The surface that this nanobody covered on the transcriptional regulatory protein DevR (DosR) was mostly helical. A phenylalanine and a tryptophan lay at its centre, bordered by acidic side chains, an arginine and several polar loop residues.

Target sequence: MKVLLVEDDQFHASWMEEMLADALPEVSEIFHAQNGAEAEREARLLSIQAVVMDLRMATRNGIEAARTLWQERPETRILFWSNYADEAYLRGITAIVPEDSAYGYVLKTAPRDRLKLALRAVLIEGQIMVDREIHRLQRRQATPWATLDDSEFAVLLDLAIGLQDKRIAERRGMSLRTVQNRLLALYDKLGVDAEETEPLNKRVRALNRALVTRILNIEALEAAQRDFDQWSATRR

Starting nanobody sequence: QLQLVESGGGLVQAGGSMRLSCAASRNEDDAIMGWHRQAPGKQRELVAKIGRKSAWYADSVKGRFTISRDNTKNTVYLQMNSLKVEDTAVYYCAALVPMENSHYWGQGTQVTVSS

In silico complex, binder last:
Amino acid sequence: MKVLLVEDDQFHASWMEEMLADALPEVSEIFHAQNGAEAEREARLLSIQAVVMDLRMATRNGIEAARTLWQERPETRILFWSNYADEAYLRGITAIVPEDSAYGYVLKTAPRDRLKLALRAVLIEGQIMVDREIHRLQRRQATPWATLDDSEFAVLLDLAIGLQDKRIAERRGMSLRTVQNRLLALYDKLGVDAEETEPLNKRVRALNRALVTRILNIEALEAAQRDFDQWSATRR
Amino acid sequence: QLQLVESGGGLVQAGGSMRLSCAASRNEDDAIMGWHRQAPGKQRELVAKIGRKSAWYADSVKGRFTISRDNTKNTVYLQMNSLKVEDTAVYYCAALVPMENSHYWGQGTQVTVSS
């Protein structure tokens, strides 16, 4: 089995290469890409179906690289290996993963034995495996009144890339009133309405809170902008 | 906090040999450790790195330099043979501790190769 390791830090790459060789005797060859563009090229050239992917890279994010890999080869199994346990990353992955494909999401600080189990479960056995810290994010979202639903999150993404309410309505196939109700709900859930100071621009405050709480991150915003540009190009 | 202290640098004649040492303040068997160098007016470059099982070398030093580690002393060594004037640089020890997701750097040691 060939594995593609996508990691821009050479020391992290060396550590994971040793981990793969130790954990997975089925692996015959490990290829290393330092960015998403190399990853897409190497996966295409070598017909790679097993990938370890860093989510945050200096020049590109792992969500966008994974989207391209899965568009070209939907059966590809991807273990995301990240410094961060962000809701934005988890939502980004679940939005693009093919129905029949496997993925995992583990932290770089995960214990060695946990990482070995995740590598086997995802890359060899084709299972979905999510790190405990990320699972705790999911449990904290068990209070529906405090957690954005998928519709509210979609509106937040469009707000964050600068769309006005009418353009959000067009893009998401919602009435203008539905968009405005989603905005009110996400303002409440983000705690924007609880400000004690003079009224501020609620849209700017919502974006700030979403970034601070890691519901959004820069990688999610870049992905949202690309999706909007593609949608806009097809709607003329 | 992991501290890295380099020693063994200095002045050496071209064709000579030198061994650099990097003492770590604690045991980190699972760390990736290595050496970077920075010549005057150049960018810092990776020279060699070593994990638990394997070592890697830059092409410019392959066959001349050997990296090794002694985990009982928490020390990484760089044996430099057949030194060239082009090897003149400040040499930095570096480590990645995966469980802490942290890179650590030493302060550097000067190596000067004279003709």

Nothing here was measured: every structure and every outcome was computed. Residues are numbered sequentially along each chain, without an antibody numbering scheme.

In the starting design, the first running best, binder residues Ile32, His36, Leu46, Lys49, Ala94 and Leu96 surrounded target Phe11, while Asp30, Ile32 and Pro98 met target Trp15. The binder's CDR2 loop faced target Glu18 and Asp22.

The first step changed binder glycine 34 to methionine in CDR1 and alanine 94 to phenylalanine in CDR3. Gly34 had grazed target Phe11, and Ala94 had rested against it. The predicted effect on binding was strongly detrimental, and the complex could not be modelled with confidence. Either larger side chain may have crowded out Phe11.

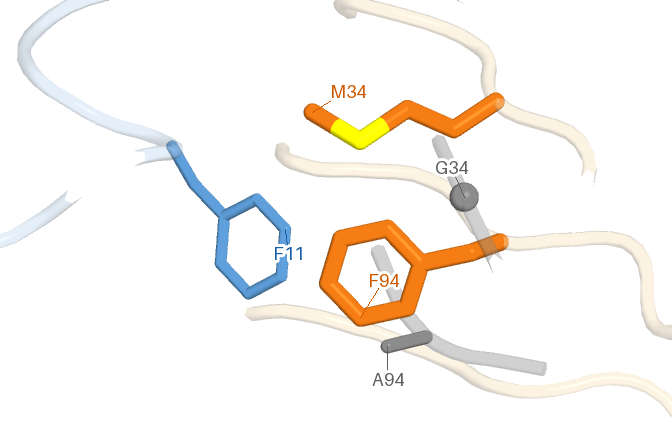
Alanine 94 to phenylalanine and glycine 34 to methionine beside target Phe11, with old side chains gray, new ones orange and the target blue. Throughout, dashed lines are the polar contacts of just the one model drawn; the description keeps to bonds found in a majority of the models.

The second step paired methionine 33 to glutamate in CDR1 with proline 98 to asparagine in CDR3. Met33 had brushed target Phe11, and Pro98 had lain against target Trp15. For this pair, predicted binding was far lower, with no reliable placement of the binder. Polar groups may have suited these aromatic surroundings poorly, but the two effects could not be separated.

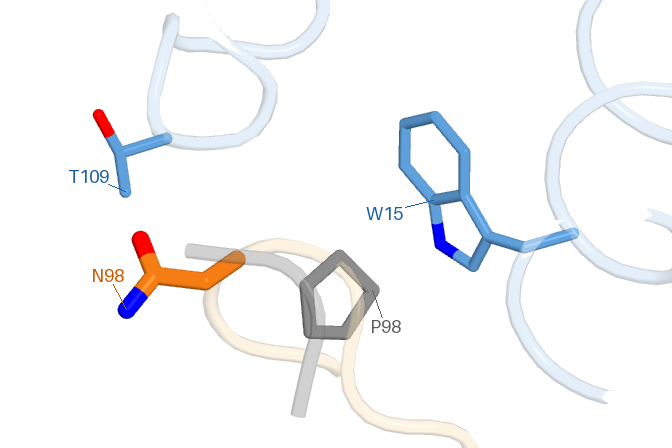
Proline 98 to asparagine, with target Trp15 and Thr109.

The third step combined glycine 51 to glutamine in CDR2 with histidine 103 to tyrosine in CDR3. Gly51 had just reached target Glu18, and His103 had hydrogen-bonded to target Asp9. The prediction was much worse, and left no dependable structure from which to judge either substitution.

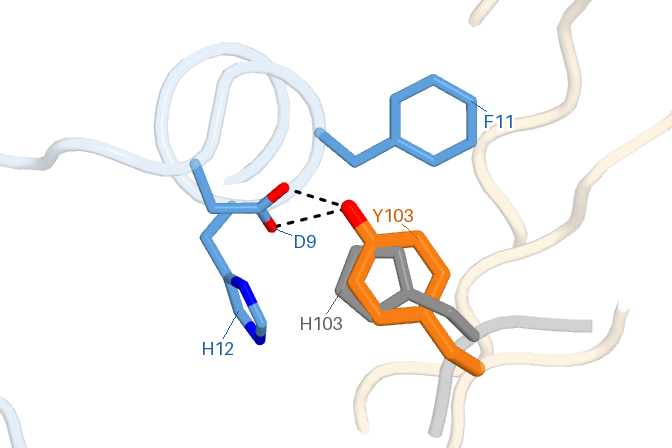
Histidine 103 to tyrosine, with target Asp9, Phe11 and His12.

The fourth step made histidine 103 to tyrosine alone, again replacing the partner of target Asp9. Predicted affinity was essentially unaltered, so the start remained the running best. Tyrosine kept the hydrogen bond and leaned against target Asp9 and Phe11. This tolerance implicated Gln51 in the preceding loss, perhaps for lack of room.

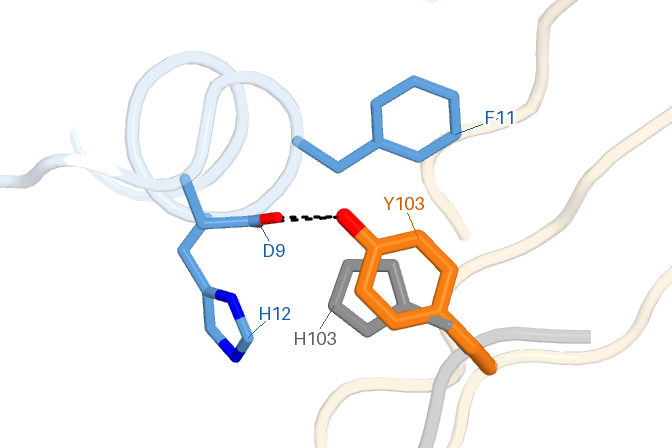
Histidine 103 to tyrosine alone, near target Asp9, Phe11 and His12.

The fifth step changed aspartate 30 to glycine in CDR1. The aspartate had formed a salt bridge with target Arg112, and had both packed against and hydrogen-bonded to target Trp15. The substitution was a predicted loss for binding. Glycine scarcely reached either residue, and binder Ser54 lost its hydrogen bonds to target Glu18, suggesting that the side chain had helped seat the binder.

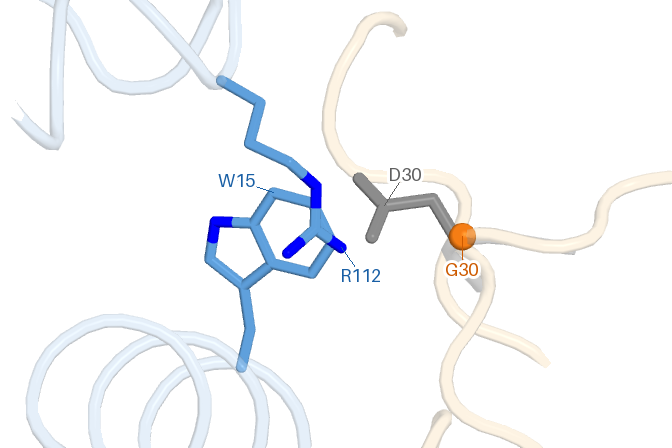
Aspartate 30 to glycine, with target Trp15 and Arg112.

The sixth step changed methionine 99 to serine in CDR3, where the methionine had rested on target Pro111. The computed effect on binding was favorable, and this variant became the running best. Serine only skimmed target Thr109, and the backbone hydrogen bond between binder Asp30 and target Trp15 disappeared, so the contacts did not explain the gain.

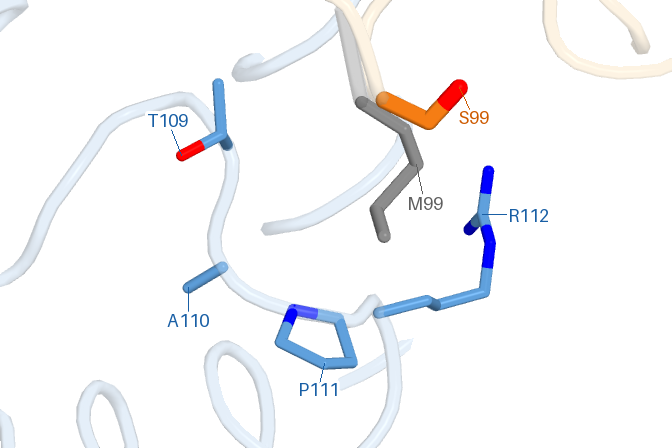
Methionine 99 to serine, with target Thr109, Ala110, Pro111 and Arg112.

The seventh step joined lysine 53 to tyrosine in CDR2 with histidine 103 to asparagine. Lys53 had made a salt bridge to target Asp22 and a backbone hydrogen bond to target Glu18, while His103 had bonded to target Asp9. Modelled binding was far lower, and no convincing complex emerged. Removing a positive charge from this acidic border may have contributed, as may the substitution at 103.

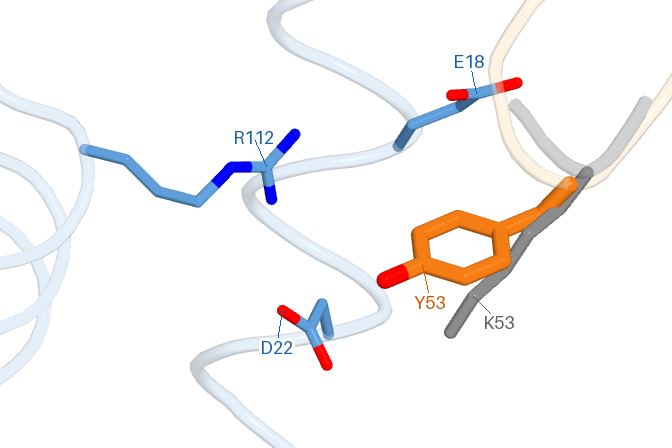
Lysine 53 to tyrosine, with target Glu18, Asp22 and Arg112.

The eighth step made aspartate 30 to glycine in the Ser99 design, where the aspartate still bonded to target Trp15 and Arg112. The computed verdict was worse. Both contacts again became marginal, and binder Ser54 lost its backbone hydrogen bond to target Glu18, supporting an anchoring role for position 30.

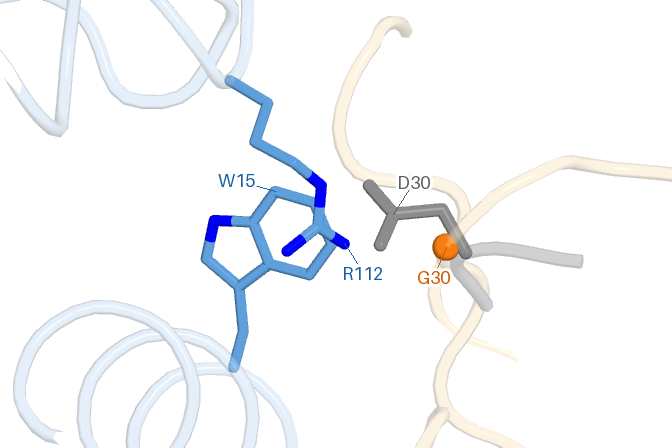
Aspartate 30 to glycine, beside target Trp15 and Arg112.

The ninth step changed glycine 51 to tyrosine and lysine 53 to histidine. The glycine had lightly touched target Glu18, and the lysine had engaged both Glu18 and Asp22. Predicted affinity was severely compromised, with no trustworthy bound arrangement. Bulk at 51 and loss of charge at 53 were both plausible causes.

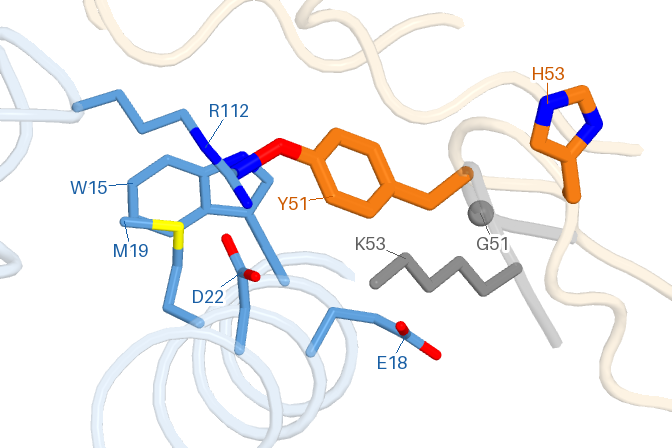
Glycine 51 to tyrosine and lysine 53 to histidine, with target Trp15, Glu18, Met19, Asp22 and Arg112.

The tenth step combined isoleucine 32 to methionine in CDR1 with histidine 103 to tyrosine. Ile32 had lain across target Phe11, Ser14 and Trp15, and His103 had bonded to target Asp9. The pair was predicted to be binding-neutral and was not kept. Methionine covered the same residues, and tyrosine preserved the bond while adding some packing, so each apparently filled its predecessor's role.

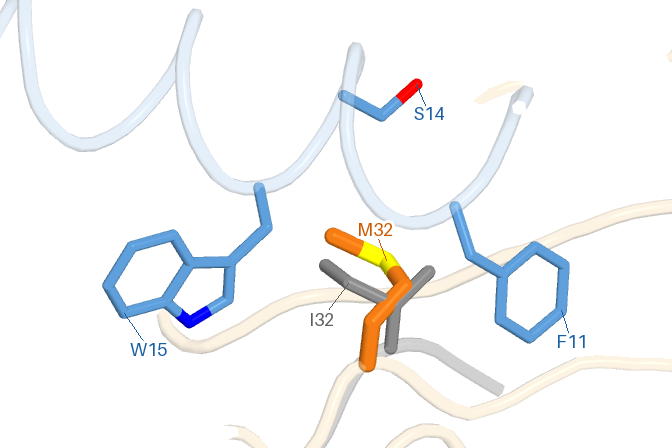
Isoleucine 32 to methionine, with target Phe11, Ser14 and Trp15.

The eleventh step changed glycine 51 to asparagine, at the fringe of target Glu18, and proline 98 to threonine, against target Trp15. The expected effect on binding was strongly detrimental, and the binder could not be placed with confidence. Every replacement of Gly51 had accompanied a large loss, hinting at a need for its small size or backbone freedom, although none was tested alone.

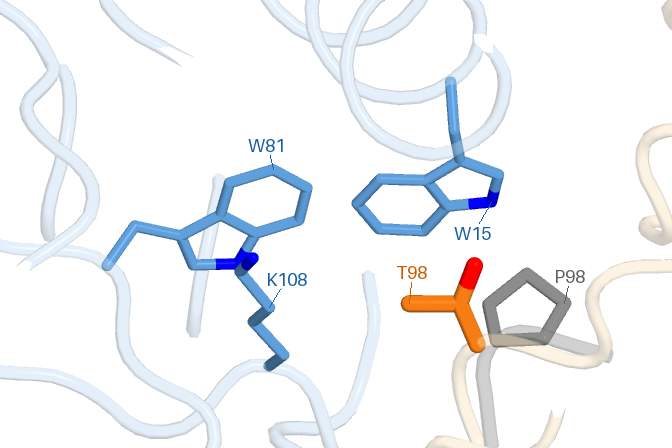
Proline 98 to threonine, with target Trp15, Trp81 and Lys108.

The twelfth step changed alanine 55 to threonine in CDR2 and serine 102 to arginine in CDR3. Neither original residue had made lasting contact with the target. For this pair, predicted binding was higher, and both joined Ser99 in the running best. The new residues also lacked steady contacts, though binder Ser54 now nestled against target Glu18. An indirect effect on loop shape was possible, but neither substitution could be credited alone.

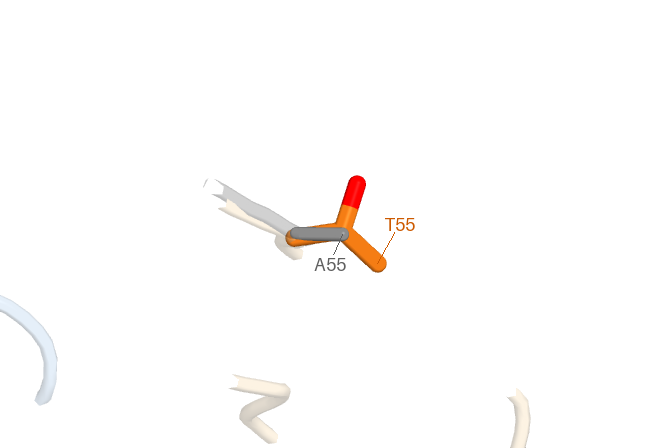
Alanine 55 to threonine, with no target residue near enough to be drawn.

The thirteenth step changed serine 54 to isoleucine in CDR2. The serine had touched target Glu18 and held it through backbone and side-chain hydrogen bonds. The prediction showed no real difference, and serine stayed. Isoleucine retained the backbone bond and lay against target Glu17 and Glu18, while binder Asp30 lost a hydrogen bond to target Trp15. Added packing may have offset the polar losses.

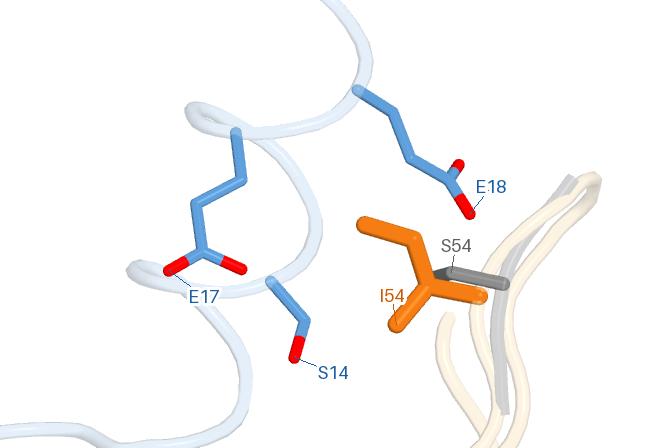
Serine 54 to isoleucine, with target Ser14, Glu17 and Glu18.

The fourteenth step changed aspartate 30 to glutamine, replacing the residue that bonded to target Trp15 and paired with the charge of target Arg112. Computed affinity was about unaltered, and the running best stood. Glutamine made only a hydrogen bond to Arg112. Set beside the glycine results, this suggested that a polar link to the arginine sufficed, even without a charge.

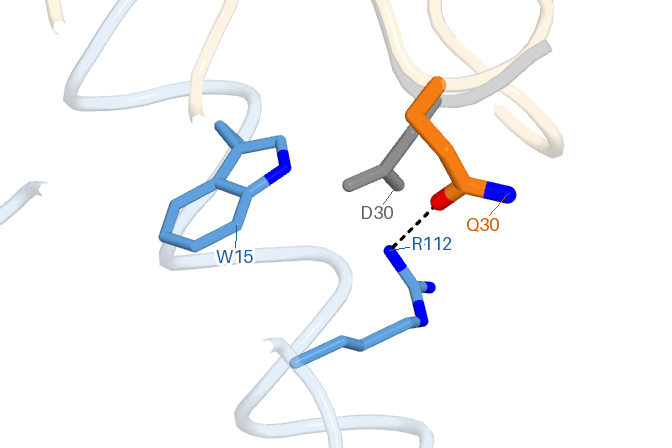
Aspartate 30 to glutamine, with target Trp15 and Arg112.

The fifteenth step paired glycine 34 to isoleucine with asparagine 101 to serine, the latter in CDR3. Gly34 had grazed target Phe11, while Asn101 had hydrogen-bonded to target His12 and Asn83 and touched target Lys108. The pair was a large predicted loss for binding and gave no credible complex. Crowding near Phe11, a shorter polar reach at 101, or both could have been responsible.

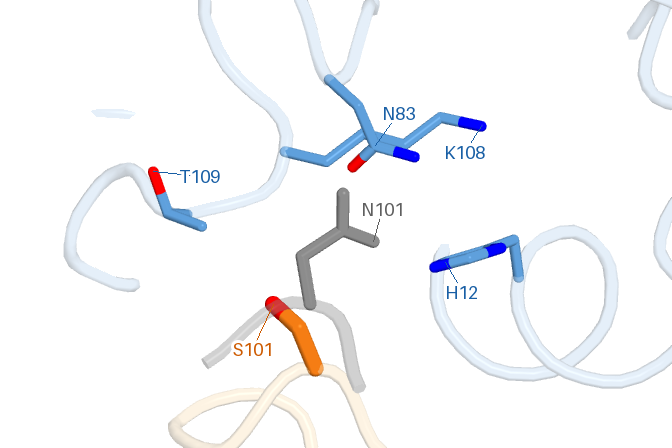
Asparagine 101 to serine, with target His12, Asn83, Lys108 and Thr109.

The sixteenth step changed proline 98 to methionine, where the proline had met only target Trp15. The predicted effect on binding was favorable, and the substitution entered the running best. Methionine kept that contact and extended to target His12, Trp81 and Lys108. Binder Arg52 also gained a salt bridge to target Asp22 and stopped pressing against target Arg112. The long, flexible, nonpolar side chain probably filled space beyond proline's reach.

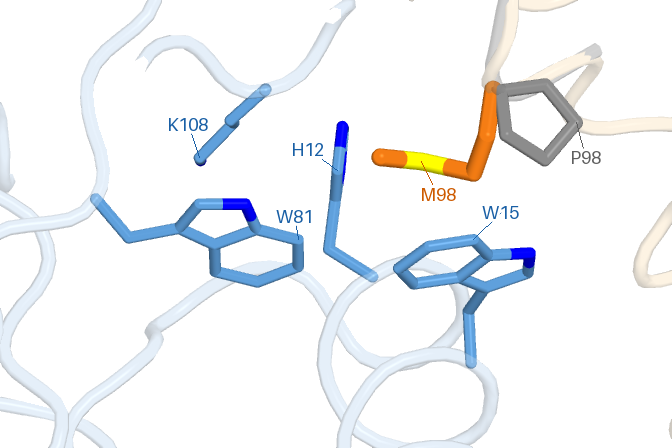
Proline 98 to methionine, with target His12, Trp15, Trp81 and Lys108.

That design was the best overall, carrying alanine 55 to threonine, proline 98 to methionine, methionine 99 to serine and serine 102 to arginine. Its predicted binding was far better than that of the start, and its interface was modelled with confidence.

Final nanobody sequence: QLQLVESGGGLVQAGGSMRLSCAASRNEDDAIMGWHRQAPGKQRELVAKIGRKSTWYADSVKGRFTISRDNTKNTVYLQMNSLKVEDTAVYYCAALVMSENRHYWGQGTQVTVSS

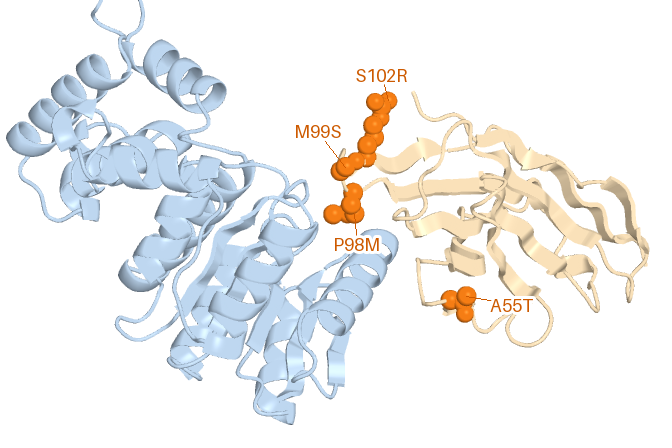
The whole final complex, with the target pale blue, the binder pale orange and the side chains that differ from the start as orange spheres.

The predictions favored a binder that enclosed target Phe11 with Ile32, His36, Leu46, Lys49, Ala94 and Leu96, and that reached target Trp15 and Trp81 with a long nonpolar side chain at 98. Around this core, they favored aspartate or glutamine at binder position 30 for target Arg112, and histidine or tyrosine at 103 for target Asp9. Serine and isoleucine served about equally at 54 against target Glu18. The best design also kept the positive Arg52 and Lys53 opposite target Asp22, and the amide of Asn101 bonded to target His12 and Asn83. Binder Ser99 and the pair Thr55 and Arg102 were preferred for reasons the contacts left unclear.

The predictions argued against stripping the side chain from binder position 30. Less certainly, because these substitutions came in pairs, they argued against enlarging Gly34, Gly51 or Ala94, removing the charge at 53, shortening Asn101, or placing polar residues at 33 and 98.